# Fitting a minibinder to a bacterial DUF2190 family protein

Let's begin with the surface our binder covers. The target is a bacterial DUF2190 family protein, and the site is a patch of strands and loops where hydrophobic side chains lie among charged and polar ones. Every structure and binding outcome we discuss is computed rather than measured.

Here is the target: MVLTENYDAEGKVGALILYKVAGGAHIYKGALVCLNGDGYAVGGSDTAGYKFIGVAYEEVDNSGGSDGEVSIRVLKTGSFLYPIESSQQSDLGASAYVKDDGEVALTTTNSILAGYICERPSASSVRVRIDNAVR

And here is the 67-residue starting binder: MSEDEREFMSRLNDAMDEAFDRAERAGGGEAAGIAEFFRYWDALKPYLSKEQRRAMISFLFRRYQRV

Predicted starting complex, target first:
């Protein structure tokens, strides 16, 4: 239906979203977080089919549970510090990809975008703004 | 993580907090503390288990992330 009057879409400020956690997963506070192929949150990794959804606001241990038995709050906005194997000043503005749940890289096999480099504190660290990468 | 690994991480986190506080107060501010964290990370990463590395990332988040 095409709107012919104002519509209240019940908007929320969506900076922190709750996701069901995969069975067997242990997600650490501050981790890069992905959805697996079944739509459950897991610690991020360079894995085909994973979708980056943000940064873990809290630690959740579902290592002894089934899919969706517990949930985790995930940050959908902001900029966060992560280790990187190597970076140069010219990497400011470049894409950063999920290497694992605690590190980013300038290139990865599956190119799961974590965001863009907005600060470079050192050759081995970057601040990544995630807003344009979170799915 | 073993109890020995947890105790090591606890002592490491305490030492890092004190070192980062000192670096920040010496006039470098938050940037100096972050630099000290990554000095520890670069030095220790080859000797840490995957769980210990995750604990260090969580420490970085708790200390320097505000939400």
């Amino acid at each position: 239906m095409v709107l012919t009057e104002n519509y209240d879409a019940e908007g929320k400020v969506g900076a922190l979203i709750l996701y069901k956690v995969a069975g067997g997963a242990h997600i650490y506070k501050g981790a890069l977080v992905c959805l697996n192929g079944d739509g459950y949150a897991v610690g991020g990794s360079d894995t085909a089919g994973y979708k980056f959804i943000g940064v873990a606001y809290e630690e959740v241990d579902n290592s002894g549970g089934s899919d969706g038995e517990v949930s985790i709050r995930v940050l959908k906005t902001g900029s966060f510090l992560y280790p990187i194997e190597s970076s140069q000043q010219s990497d400011l503005g470049a894409s950063a990809y999920v290497k694992d749940d605690g590190e980013v890289a300038l290139t990865t096999t599956n190119s799961i975008l974590a965001g863009y480099i907005c600060e470079r504190p050192s050759a081995s660290s970057v601040r990544v703004r995630i807003d344009n990468a979170v799915r | 993580m073993s109890e020995d690994e947890r105790e090591f991480m606890s002592r490491l986190n305490d030492a890092m907090d004190e070192a980062f506080d000192r670096a920040e107060r010496a006039g470098g501010g938050e940037a100096a503390g972050i630099a000290e964290f990554f000095r520890y990370w670069d030095a220790l990463k080859p000797y840490l288990s995957k769980e210990q590395r995750r604990a260090m990332i969580s420490f970085l988040f708790r200390r320097y992330q505000r939400v």

From helix 2, the binder's I34, F38 and W41 together cover the target's L81, Y82 and P83. From helix 3, the binder's F61 lies against the target's K29, G30, V55, L75 and F80. We compare each variant with the parent sequence, meaning the best design so far.

## 1. Position 45

The binder with K to M at position 45 should, by prediction, bind far less avidly than the parent sequence. This helix 2 lysine forms a salt bridge with target E103, although it also sits near the like-charged target K99. With methionine, no reliable complex emerges, suggesting that the attraction outweighs the repulsion.

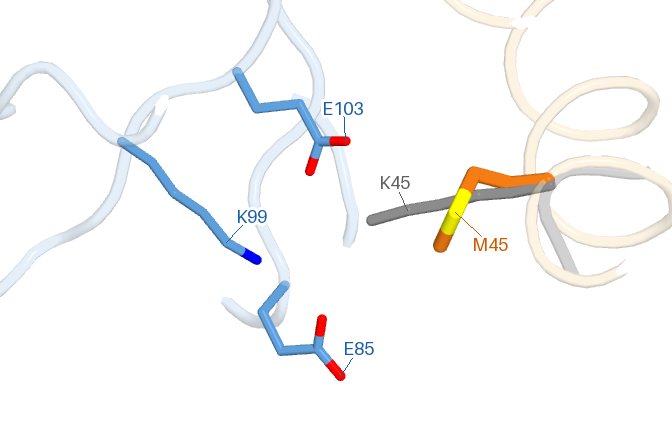
K to M at position 45, overlaid on the parent pose, with the old side chain gray, the new one orange, and target E85, K99 and E103 blue. These views use one predicted model apiece and draw its polar contacts as dashes; the text follows the consensus of the predictions, so the two can differ.

## 2. Positions 11, 34 and 67

When R to A at position 11, I to A at 34 and V to I at 67 are introduced, the predicted complex is much weaker. Binder R11 has no steady contact, but I34 rests on target L81 and P121, and the binder's terminal V67 on target Y57 and L75. The variant's placement is uncertain. Lost bulk at 34 may contribute.

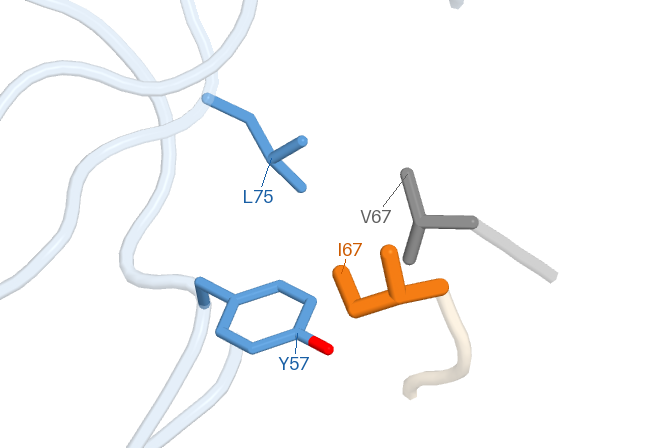
V to I at position 67, beside target Y57 and L75.

## 3. Positions 51, 58 and 65

Should the binder carry E to D at position 51, S to A at 58 and Q to N at 65, its predicted affinity rises sharply. All three shorten side chains on helix 3. D51 hydrogen-bonds to target Y28, which glutamate only grazes. N65 keeps the contact with target F80 and adds packing and a backbone hydrogen bond with target L81. A58 stays against target K29 but gives up serine's hydrogen bond, and binder I57 loses target Y82.

The new hydrogen bonds plausibly outweigh these losses, though we cannot credit any single substitution. All three are carried forward.

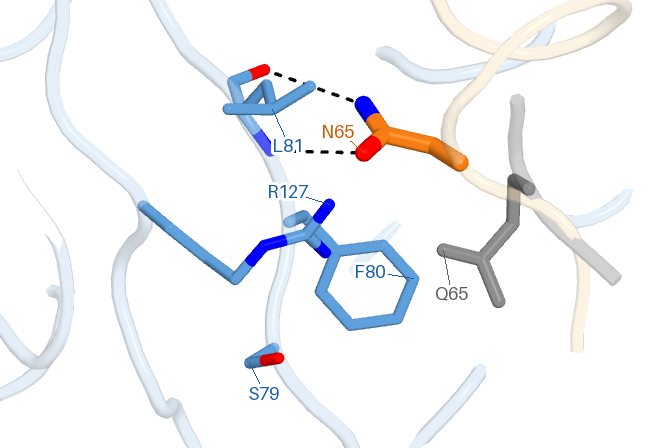
Q to N at position 65, with target S79, F80, L81 and R127.

## 4. Position 62

Set against the new parent sequence, the variant with R to D at position 62 shows superior predicted binding. The arginine, on helix 3, has no steady partner, whereas aspartate lies against target K29 and forms a salt bridge with it. Complementing that lysine probably explains the gain, even though binder R66 now comes near the same positive charge. D62 joins the parent sequence.

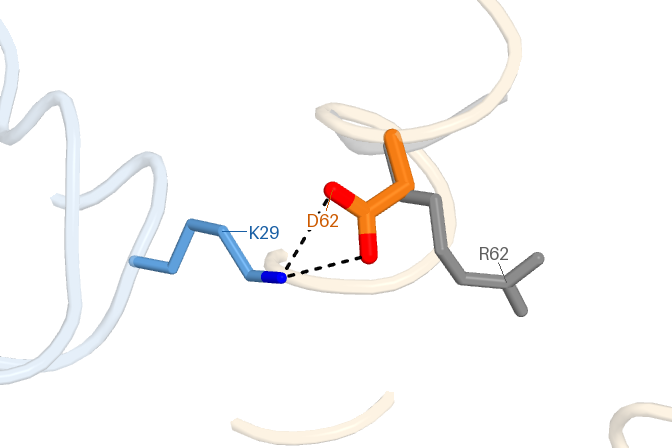
R to D at position 62, beside target K29.

## 5. Positions 42, 62 and 65

In our calculations, D to Q at position 42, D to E at 62 and N to K at 65 are predicted to weaken binding greatly. Q42 touches target S124 without aspartate's hydrogen bond. E62 keeps the salt bridge to target K29 but loses the packing, and K65 holds neither target F80 nor L81. Binder R66 trades one positive neighbour, target K29, for another, R127. These longer side chains may simply fit less well.

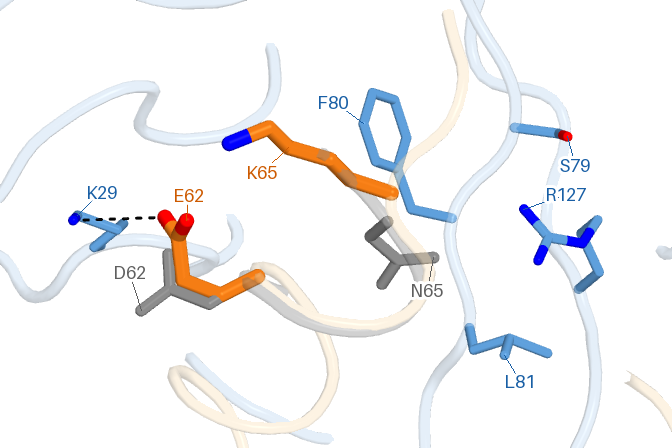
N to K at position 65 and D to E at 62, with target K29, F80, L81 and R127.

## 6. Position 55

The predicted effect of A to V at position 55 is strongly negative. Neither side chain steadily touches the target, so direct contacts do not explain it. Elsewhere, binder F38 loses target Y82 and binder W41 loses target E103, while binder R53 and I57 gain contacts. Valine suits helices less well than alanine and perhaps shifts how helix 3 sits.

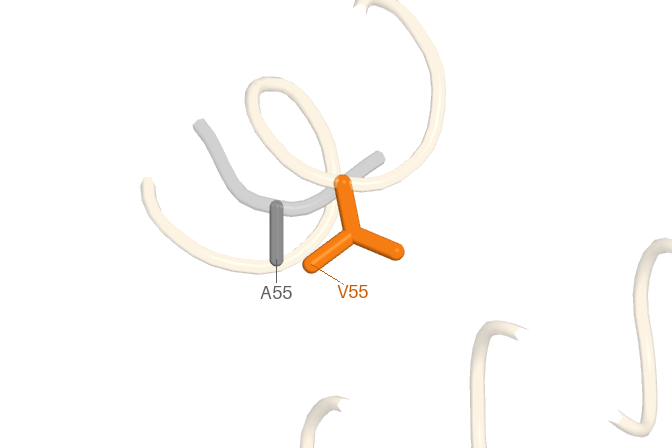
A to V at position 55, with no target residue close enough to draw.

## 7. Positions 34, 38 and 54

With I to K at position 34, F to V at 38 and R to Q at 54, the binder is expected to bind far less avidly. In the parent sequence, I34 and F38 cover the hydrophobic patch around target L81, and R54 pairs with target D101. The variant finds no convincing fit. Adding charge to that patch, removing a ring and neutralizing the arginine could each be costly.

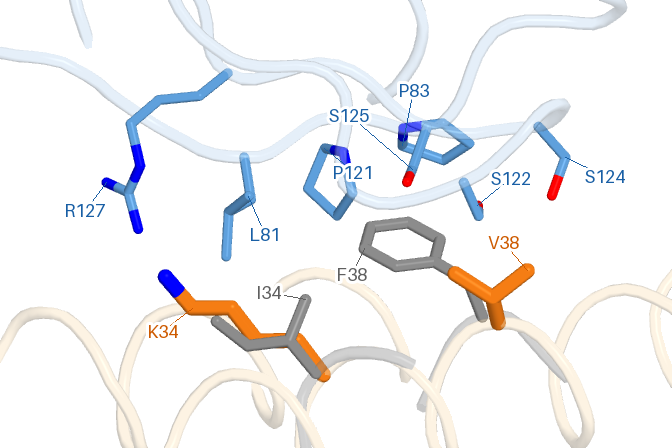
F to V at position 38 and I to K at 34, overlaid on the parent pose near target L81, P83 and P121.

## 8. Positions 51, 54 and 64

When we introduce D to E at position 51, R to Y at 54 and Y to W at 64, the modelled complex is much weaker. E51 loses the hydrogen bond to target Y28. Y54 still lies against target Y28 and D101, but a hydrogen bond replaces the salt bridge. W64 settles onto target L81 while binder N65 loses its packing there. The larger ring apparently cannot repay the losses.

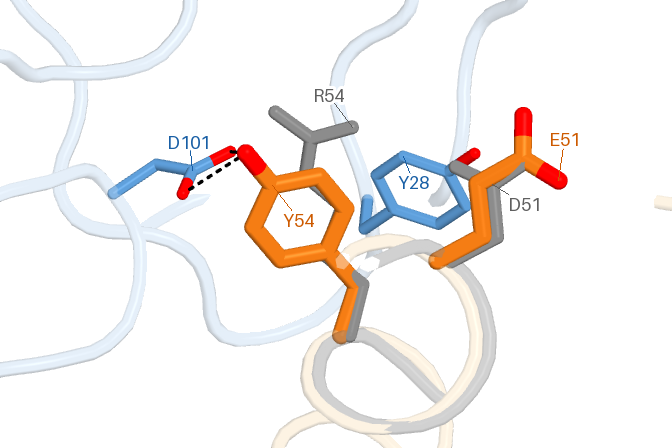
R to Y at position 54 and D to E at 51, with target Y28 and D101.

## 9. Position 65

Should the binder carry N to M at position 65, its predicted affinity holds about steady. Methionine keeps target F80 but loses target L81, including the backbone hydrogen bond. Meanwhile, binder Y64 gains a hydrogen bond to target R127, and binder R66 leaves target K29 for a backbone hydrogen bond with target S79 and a salt bridge with target E119. These gains may offset the loss. The parent sequence keeps N65.

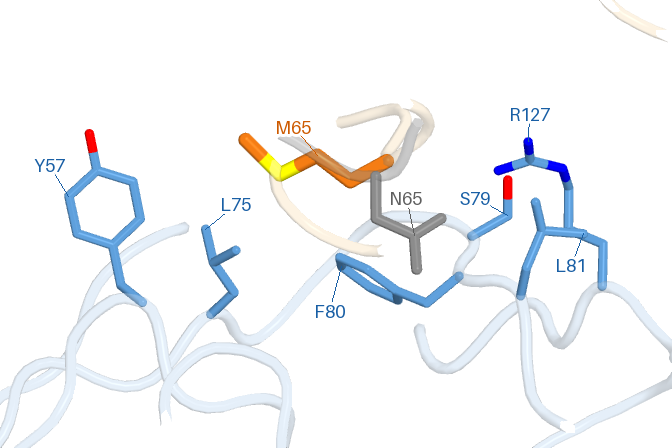
N to M at position 65, with target S79, F80, L81 and R127.

## 10. Positions 41, 65 and 66

Against the parent sequence, W to K at position 41, N to D at 65 and R to D at 66 give far inferior predicted binding. We lose the helix 2 ring that covers target P83 and E103, along with the amide that bonds to target L81. Removing the positive charge near target K29 seems insufficient compensation, though we have no dependable structure to inspect.

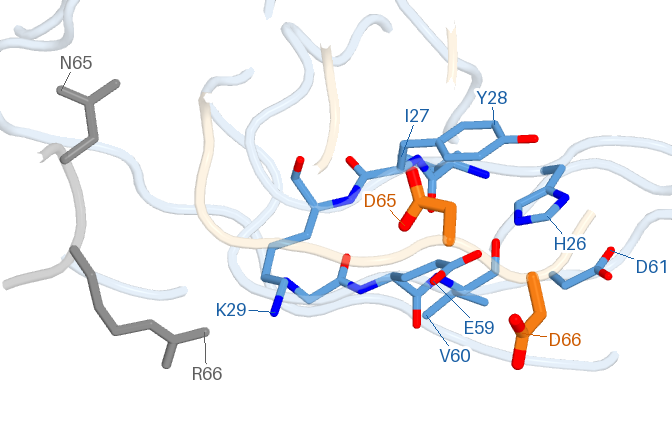
N to D at position 65 and R to D at 66, overlaid on the parent pose, with target residues including Y28, K29 and E58.

## 11. Positions 34, 54 and 57

Our calculations predict that I to D at position 34, R to K at 54 and I to N at 57 weaken binding severely. Binder I34 normally meets target L81 and P121, and binder I57 meets target P83 and G102. The variant cannot be placed reliably. Lysine preserves the charge that pairs with target D101, so polar groups on nonpolar surfaces are the likelier problem.

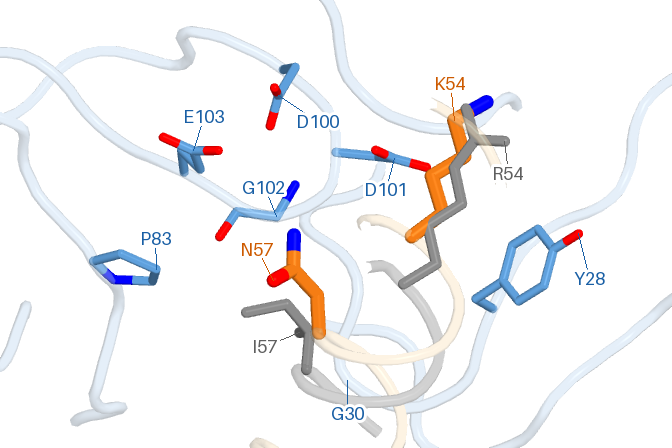
I to N at position 57 and R to K at 54, overlaid on the parent pose near target Y28, P83, D101 and G102.

## 12. Positions 45, 54 and 61

The computed effect of K to Y at position 45, R to K at 54 and F to L at 61 is strongly negative. Tyrosine, like methionine earlier, cannot form a salt bridge with target E103. Lysine has less reach toward target D101, and leucine offers less surface to target V55 and F80. With the bound arrangement unresolved, all three remain suspects.

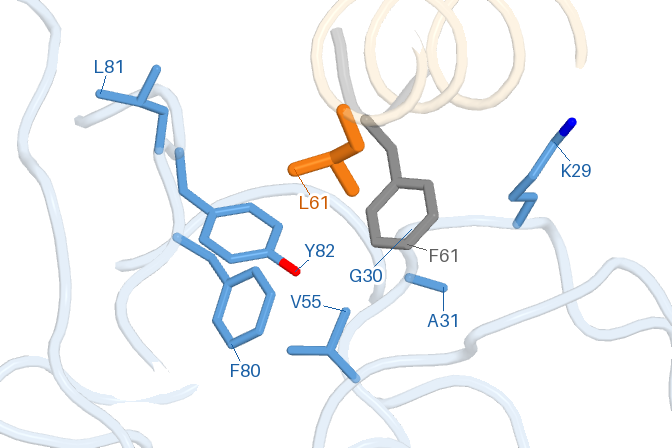
F to L at position 61, overlaid on the parent pose near target K29, G30, V55 and F80.

## 13. Position 34

The binder with only I to A at position 34 is expected to bind less avidly than the parent sequence. Isoleucine reaches target L81 and P121, whereas alanine merely brushes L81. Binder R66 also moves away from target K29, without rescuing the result. Here we isolate a substitution from the second variant, and it suggests that hydrophobic bulk at 34 matters in itself.

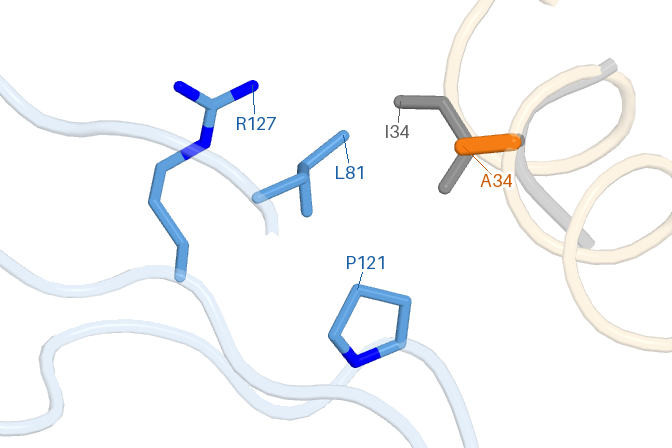
I to A at position 34, with target L81, P121 and R127.

## 14. Positions 38, 61 and 66

When F to W at position 38, F to I at 61 and R to S at 66 are introduced, the predicted complex is far weaker. Binder F38 spans target L81, Y82, P83 and S125, and tryptophan may crowd that site, while isoleucine may underfill the site of binder F61. Serine removes a charge near target K29, yet no clear binding mode emerges.

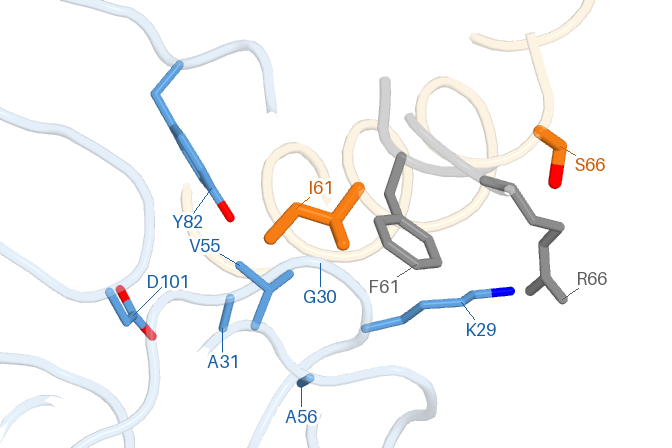
F to I at position 61 and R to S at 66, overlaid on the parent pose near target K29, G30, V55 and Y82.

## 15. Positions 58, 61 and 62

Should the binder carry A to L at position 58, F to N at 61 and D to A at 62, its predicted affinity falls steeply. All three parent residues meet target K29, the alanine only lightly. The variant's contacts are uncertain, but losing both the aromatic ring and the salt bridge probably strips helix 3 of much of its grip.

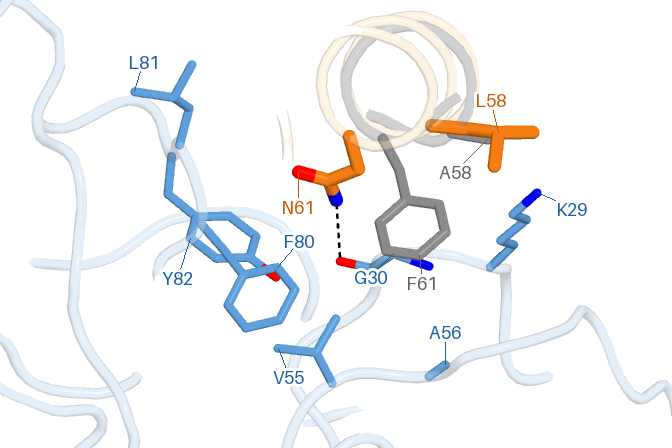
F to N at position 61 and A to L at 58, with target K29, G30, V55 and F80.

## 16. Positions 34, 51 and 61

Compared with the parent sequence, the variant with I to V at position 34, D to Y at 51 and F to Q at 61 has far inferior modelled binding. It shortens the side chain on target L81, replaces the hydrogen-bond partner of target Y28 and puts a polar amide where a ring meets target V55 and F80. Any of these could explain why it has no well-defined placement.

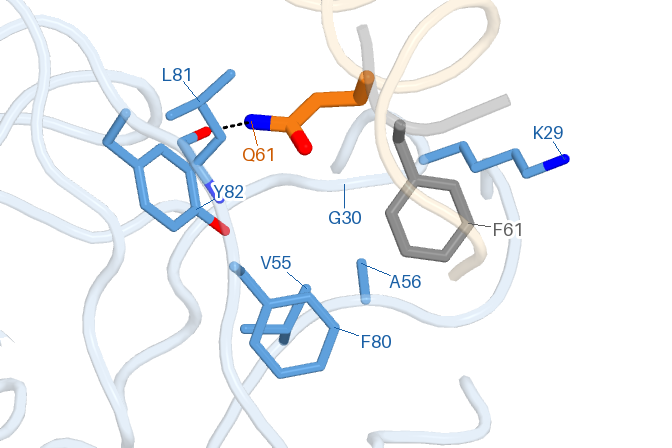
F to Q at position 61, with target K29, G30, V55 and F80.

## 17. Positions 38, 60 and 66

In our calculations, F to T at position 38, L to F at 60 and R to Q at 66 are predicted to weaken binding greatly. Threonine is probably too small to cover target Y82 and P83, and phenylalanine may crowd target L81, where binder L60 normally rests. Glutamine removes the like charge near target K29, but we obtain no trustworthy complex.

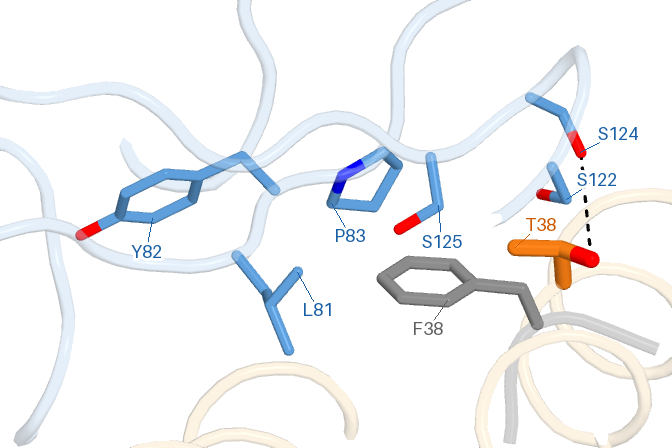
F to T at position 38, with target L81, Y82, P83 and S125.

## 18. Positions 51, 57 and 64

The predicted effect of D to N at position 51, I to S at 57 and Y to K at 64 is strongly negative. Binder D51 bonds to target Y28, binder I57 covers target P83 and G102, and binder Y64 skims target L81 and R127. Serine may leave a gap and lysine may repel that arginine, although the variant's geometry is too uncertain to tell.

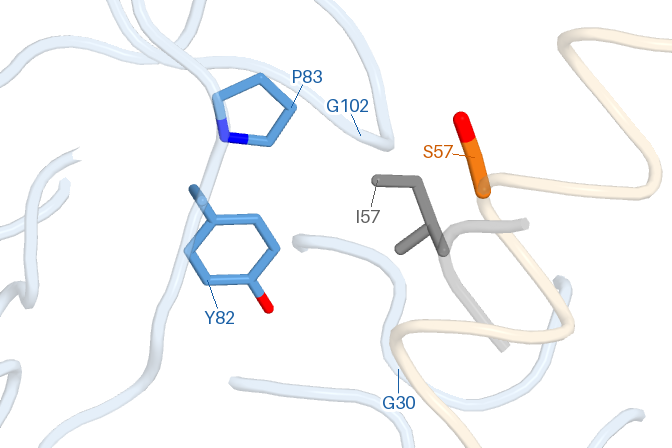
I to S at position 57, overlaid on the parent pose near target G30, Y82, P83 and G102.

## What this target wants

The best design is the fourth variant, predicted to bind far better than the start. It carries E to D at position 51, S to A at 58, R to D at 62 and Q to N at 65.

Here is its sequence: MSEDEREFMSRLNDAMDEAFDRAERAGGGEAAGIAEFFRYWDALKPYLSKDQRRAMIAFLFDRYNRV

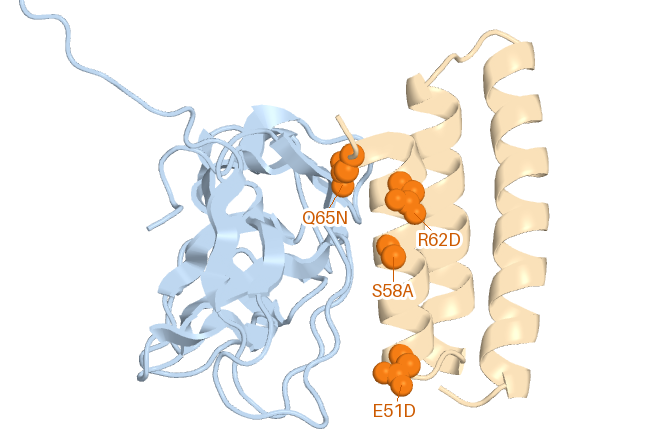
The final complex, with the target pale blue, the binder pale orange and the side chains that differ from the start as orange spheres.

The predictions favor a hydrophobic centre built from binder F38 and F61, supported by I34, W41, I57 and L60. Among these, only position 34 is tested alone, so the case for the others rests on contacts and combined substitutions.

Around that centre, they favor complementary charges: binder K45 for target E103, binder R54 for target D101 and binder D62 for target K29. They also favor short hydrogen-bonding side chains at binder positions 42, 51 and 65, facing target S124, Y28 and the L81 backbone, although methionine is tolerated at 65.

They argue against shrinking the central side chains or making them polar, against removing the charge at binder position 45, and against valine at binder position 55, even though it makes no steady contact with the target.